The starting design was a 65-residue minibinder with two helices, set against L-rhamnose mutarotase from Actinomycetes. All structures and outcomes here were computed rather than measured, with each edit judged by how a model rated the predicted interface.

Target sequence: MQRYGSVIRIPQSHREQFERHHANVWPEVLKVLHDSNIRNFSMYRYGELLFEYLEYVGNDFESDMKKASENPKNIEWRNLIAPLLERVEEATPSEHWHIIPEVFHVD

Starting binder sequence: QRERERLAEIRRLRRMIPAIEEEVREVYAAAARGEVSRSRLAAAIINWYFYSGYLKDRLRALLAQ

The binder's second helix made most of the contact. Near its beginning, R38, A42 and A43 lay against a patch formed by the target's Q2, Y4, F61 and I99. In its middle, I45, I46, Y49 and F50 covered the helical stretch of the target from F61 to S69, while the binder's Y51 faced a target loop at S94, E95 and H96. Farther along, the binder's Y54 and D57 met the target helix carrying R78 and N79. The first helix supported this arrangement, with I20 and E23 reaching the target's S94, and binder Y28 hydrogen bonding to the target's E62.

The first round tried N47F in the second helix, and predicted binding was about the same. The asparagine had only grazed the target's S94, E95 and H96, whereas phenylalanine rested against all three. Nearby, the binder's E23 and A43 picked up packing on the loop, but its I20, E23 and Y51 each lost an interaction with the target's S94. Gains and losses may have cancelled, and the starting design remained the running best.

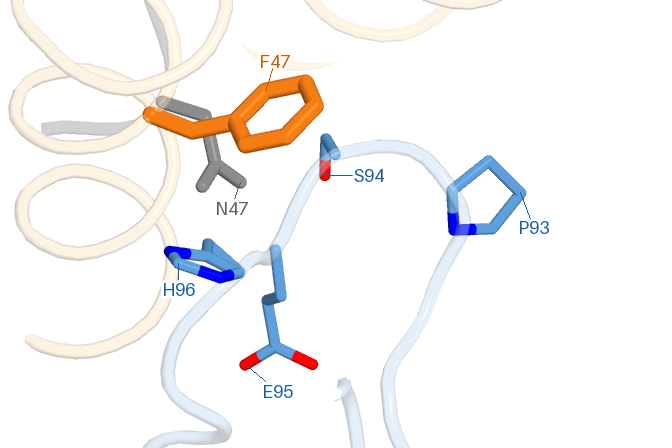
N47F beside the target's S94, E95 and H96, with the old side chain in gray, the new one in orange and target residues in blue. Each close-up shows one of several predicted models, with close polar atoms joined by dashes; only those that persist from model to model count as bonds in the text.

Next came F50I, a turn along the same helix, which strengthened predicted binding. Phenylalanine had touched the target's M65, A68, S69 and R78, and isoleucine kept only S69 and R78. The binder's Y49 and Y51 also shed some packing, so added contact cannot explain the gain. The smaller hydrophobic side chain may simply have fitted more comfortably between the target's helices. F50I was carried forward.

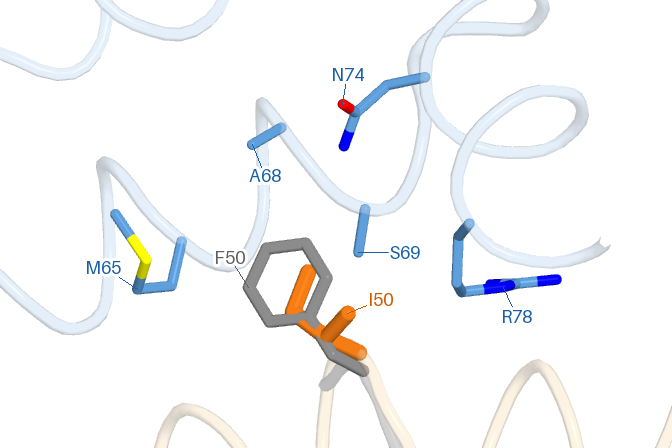
F50I among the target's M65, A68, S69 and R78.

On that background, G53W in the second helix weakened predicted binding. Glycine had lain just within reach of the target's R78, while tryptophan extended to the target's S69 and E70. The binder's D57 lost its hydrogen bond to target N79, and the binder's S39 came away from target Y4. Losses so far apart suggest that the bulky ring shifted the helix, and the edit was dropped.

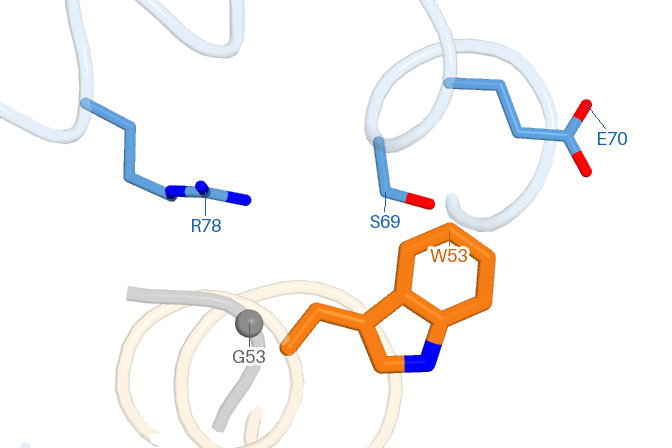
G53W with the target's S69, E70 and R78.

I46R, in the middle of the second helix, left predicted binding essentially unchanged. Arginine preserved the isoleucine's packing against the target's F61 and M65 and added a salt bridge to the target's E52, although the binder's Y28 lost packing on target E62. Drawing a charge out of water has a cost, which the new bridge may only just have repaid. Isoleucine stayed.

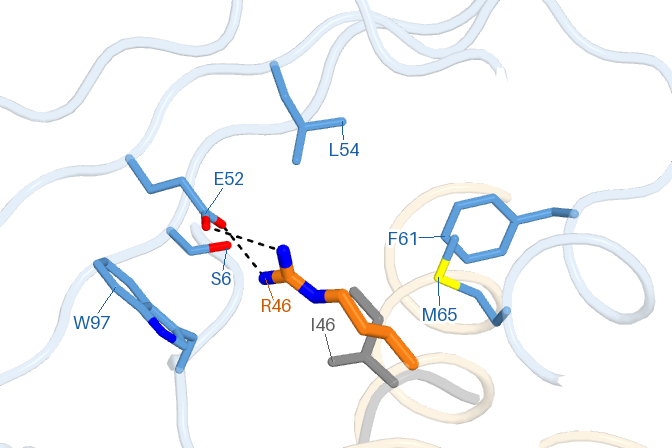
I46R near the target's E52, F61 and M65.

In the first helix, Y28L gave weaker predicted binding than the running best. Tyrosine had both leaned on the target's E62 and hydrogen bonded to it. Leucine, shorter and without a polar group, found no lasting contact, and the binder's E23 also lost interactions with the target's T92 and S94. Depriving the target glutamate of a partner was a likely cause, and the edit was set aside.

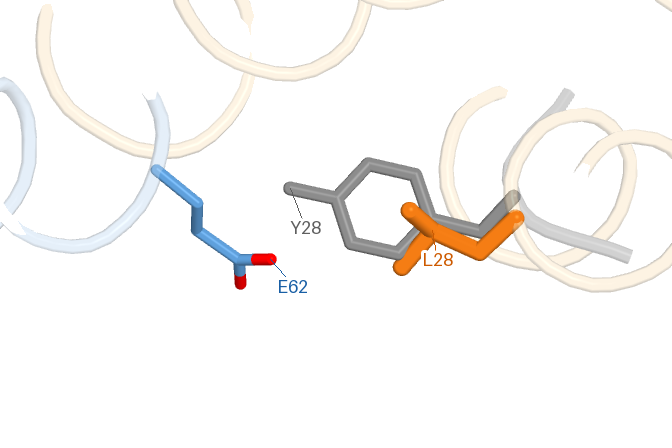
Y28L opposite the target's E62.

With Y51L in the second helix, predicted binding became much weaker. In the running best, the tyrosine had rested on the target's H96. Leucine still touched that histidine and reached the target's E95 too, so the local contacts do not account for so large a drop. A flat aromatic ring may suit the histidine better than a branched side chain does, and the loss of packing between binder I50 and target S69 may have contributed. Tyrosine was retained.

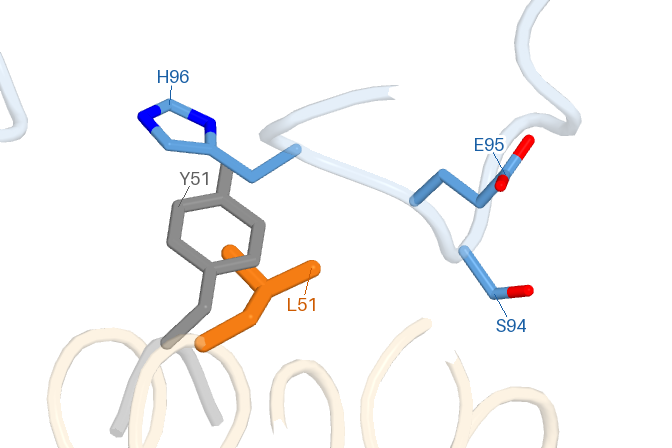
Y51L at the target loop containing S94, E95 and H96.

The same substitution a turn later, Y54L, weakened predicted binding. Tyrosine had spread across the target's R78, N79, A82 and P83, while leucine reached the first three but fell short of the proline. No other contacts changed. Aromatic rings often pack well against proline, so that missing surface plausibly explains the result. The running best stood.

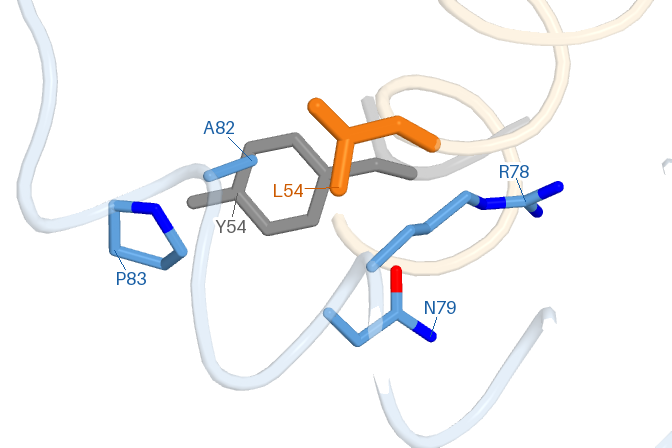
Y54L alongside the target's R78, N79, A82 and P83.

Predicted binding fell sharply with Y49D, in the middle of the second helix. Tyrosine had hydrogen bonded to the target's E62 and lain against its E62, M65 and K66, but aspartate touched only the target's S69. The binder's Y28 also lost its hold on E62. Besides removing a broad ring, the edit put a negative charge near a target glutamate, which probably added repulsion. It was not kept.

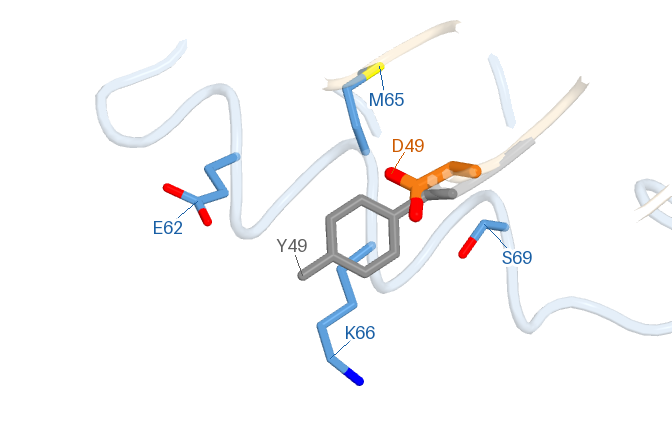
Y49D with the target's E62, M65, K66 and S69.

Y49N placed a neutral side chain of similar size there, and predicted binding was again far weaker than for the running best. Asparagine maintained contact with the target's M65 and K66 but none with its E62, and the binder's N47 lost a hydrogen bond to the backbone of target S94. Charge alone was therefore unlikely to explain the aspartate result, since both short side chains lacked the tyrosine's reach and surface. This edit was also discarded.

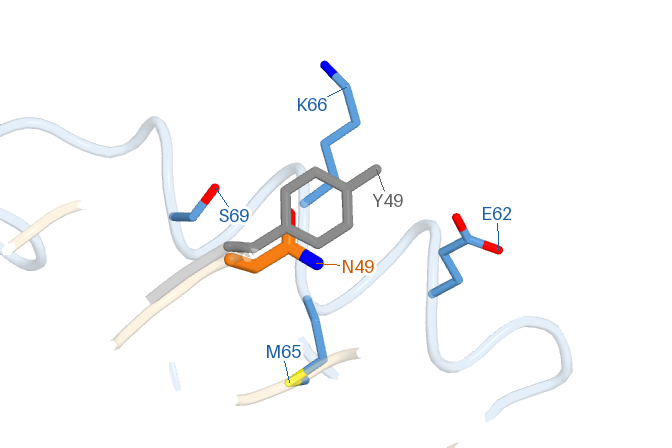
Y49N facing the target's E62, M65 and K66.

Y49F, which removed only the hydroxyl, made predicted binding weaker. Phenylalanine preserved the packing on the target's E62, M65 and K66 but could not hydrogen bond to E62, and the bond from binder N47 to the target backbone disappeared again. The drop was smaller than with aspartate or asparagine. Together, the three variants suggested that both ring and hydroxyl contributed, and tyrosine remained in place.

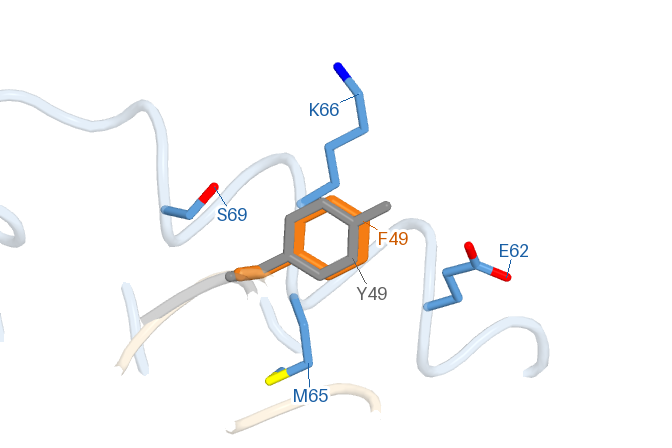
Y49F against the target's E62, M65 and K66.

Back in the first helix, Y28K produced stronger predicted binding. Lysine replaced the tyrosine's hydrogen bond and packing with a salt bridge to the target's E62. The binder's E23 lost interactions with the target's T92 and S94, just as it had with Y28L, so that shared loss did not separate the two outcomes. The position appeared to need a polar partner for the glutamate, with a positive charge serving better than a hydroxyl. Y28K joined F50I in the running best.

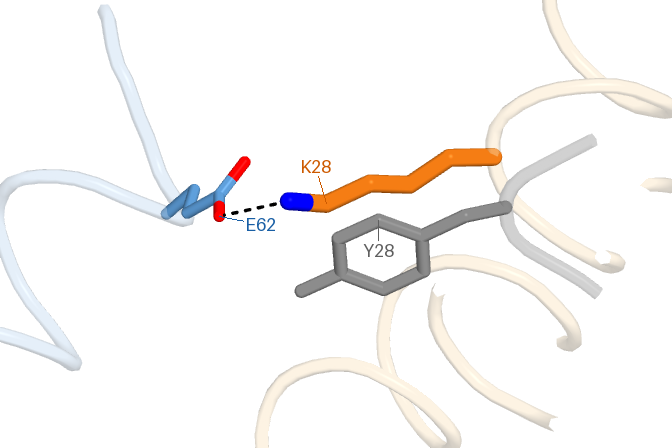
Y28K and the target's E62.

I50F then restored the starting residue in the second helix, and predicted binding weakened. The ring regained the target's M65 and A68, and the binder's Y49 and Y51 recovered some packing. However, binder I46 came off target M65, and binder N47 lost its hydrogen bond to the backbone of target S94. Isoleucine had now been preferred on two backgrounds despite touching less of the target, perhaps because phenylalanine crowded its neighbors. Isoleucine was kept.

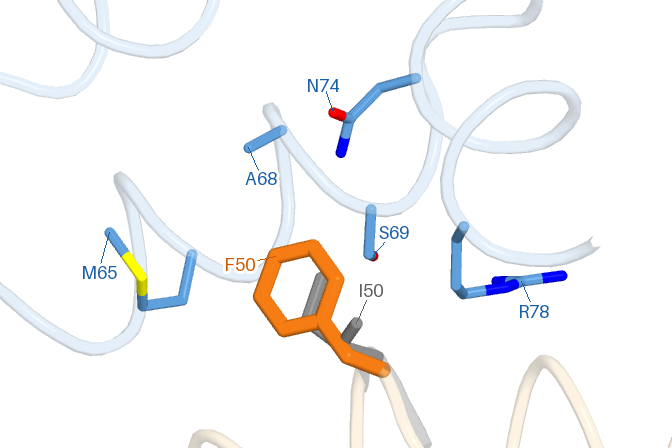
I50F among the target's M65, A68, S69 and R78.

At the adjacent position, Y51S led to much weaker predicted binding. Serine scarcely reached the target's H96, on which tyrosine had packed, and the backbone of binder G53 lost a hydrogen bond to the target's R78. Neither a small hydroxyl-bearing side chain nor the earlier hydrophobic leucine could stand in for tyrosine, which pointed to the size and shape of its ring. The edit went no further.

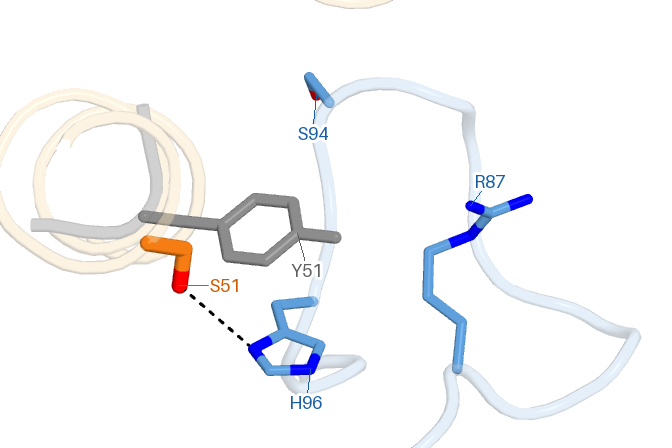
Y51S near the target's R87, S94 and H96.

Toward the end of the second helix, D57H weakened predicted binding. Aspartate had formed a salt bridge with the target's R78 and a hydrogen bond with its N79. Histidine still bonded to N79 and packed against it, but the salt bridge was gone, as were hydrogen bonds made by the binder's N47 and G53. A negative charge beside the target arginine seemed to be the valuable feature, and aspartate stayed.

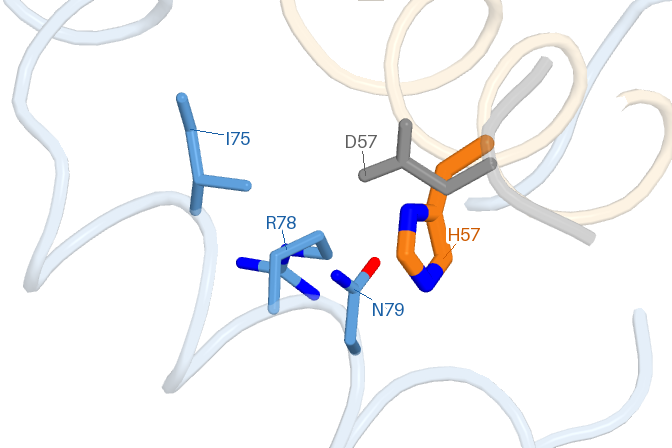
D57H beside the target's R78 and N79.

N47G removed a side chain from the second helix, and predicted binding grew stronger. Asparagine had been hydrogen bonding to the backbone of the target's S94, a residue that glycine only brushed. In exchange, the binder's E23 bonded to that backbone and to the target's T92, and settled against its P93. Glycine usually costs a helix some stability, but here it may have freed the loop to engage the glutamate. Since phenylalanine had been neutral on the starting background, size alone was not a sufficient explanation. N47G was carried forward.

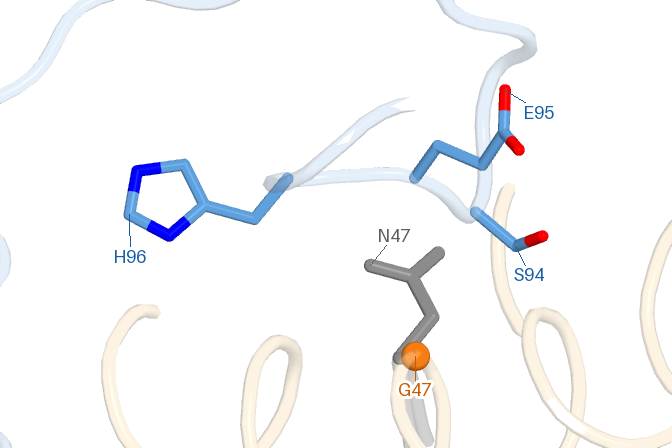
N47G at the target's S94, E95 and H96.

Predicted binding was weaker after E23L in the first helix. Leucine kept the glutamate's packing against the target's P93 and S94 but could make none of its hydrogen bonds to the target's T92 and S94. The binder's S39 and I46 also lost some packing. The result supported the idea that this loop favors a hydrogen bond acceptor over hydrophobic contact alone, and glutamate was retained.

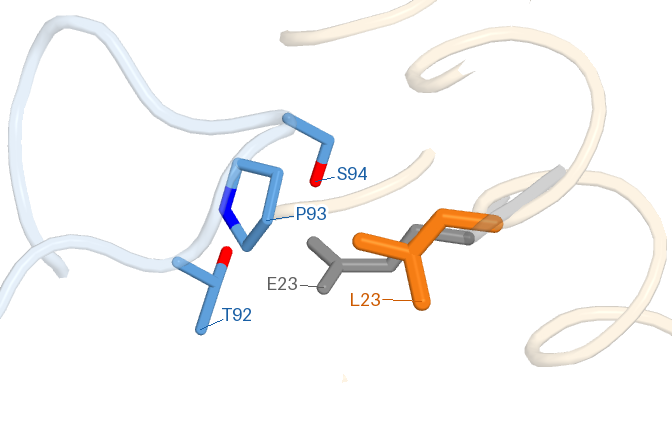
E23L next to the target's T92, P93 and S94.

S39R, near the beginning of the second helix, made no appreciable difference to predicted binding. Like serine, arginine lay against the target's Y4 and I99. It added a hydrogen bond to the backbone of target R3, while the binder's R38 gained one to target Q2. Such bonds at the edge of an interface compete with water and may have offered little net benefit. Serine stayed.

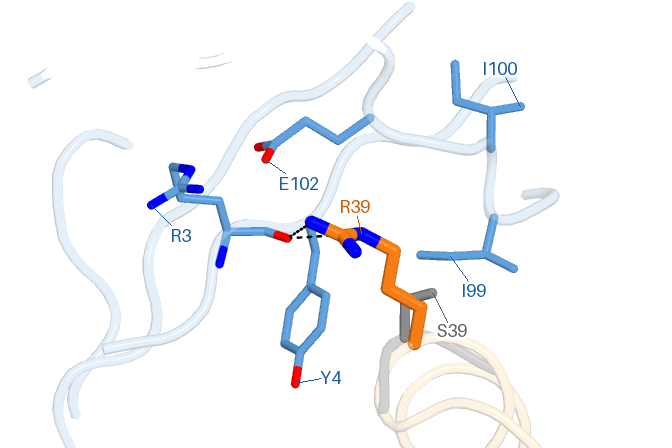
S39R with the target's R3, Y4 and I99.

The best design overall combined F50I, Y28K and N47G. Its predicted binding was much stronger than that of the starting design, and its interface was modelled with confidence.

Final binder sequence: QRERERLAEIRRLRRMIPAIEEEVREVKAAAARGEVSRSRLAAAIIGWYIYSGYLKDRLRALLAQ

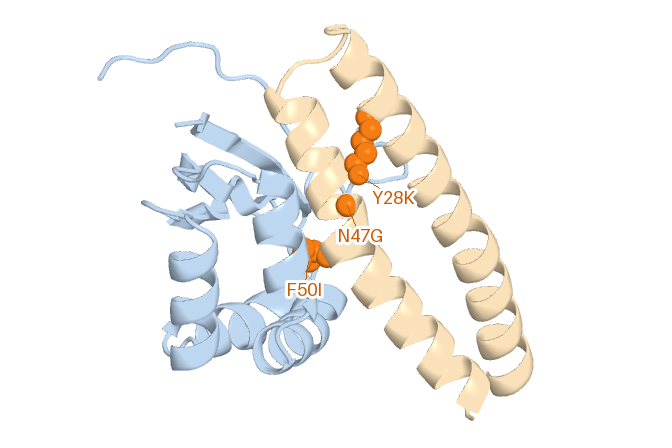
The whole final complex, with the target in pale blue, the binder in pale orange and the changes Y28K, N47G and F50I marked as orange spheres.

For this target, the predictions favored a helix whose hydrophobic center, A42, I45 and I46, covered the target's F61 and M65, with a moderately sized isoleucine at binder position 50. Three binder tyrosines carried much of the interface: Y49 offered a ring and a hydroxyl around the target's E62, Y51 met the target's H96, and Y54 spanned the target's surface from R78 to P83. Around them, the preferred polar partners were lysine at binder position 28 for the target's E62, aspartate at 57 for the target's R78, and glutamate at 23 for the target's T92 and S94, accompanied by glycine at binder position 47.

The predictions disfavored trimming those three tyrosines, replacing the polar partners with side chains unable to make the same bonds, and placing bulky rings at binder positions 50 or 53. Extra contacts from arginine at binder positions 39 or 46, or phenylalanine at 47, brought no clear gain, so a good chemical match appeared to matter more than touching more of the target.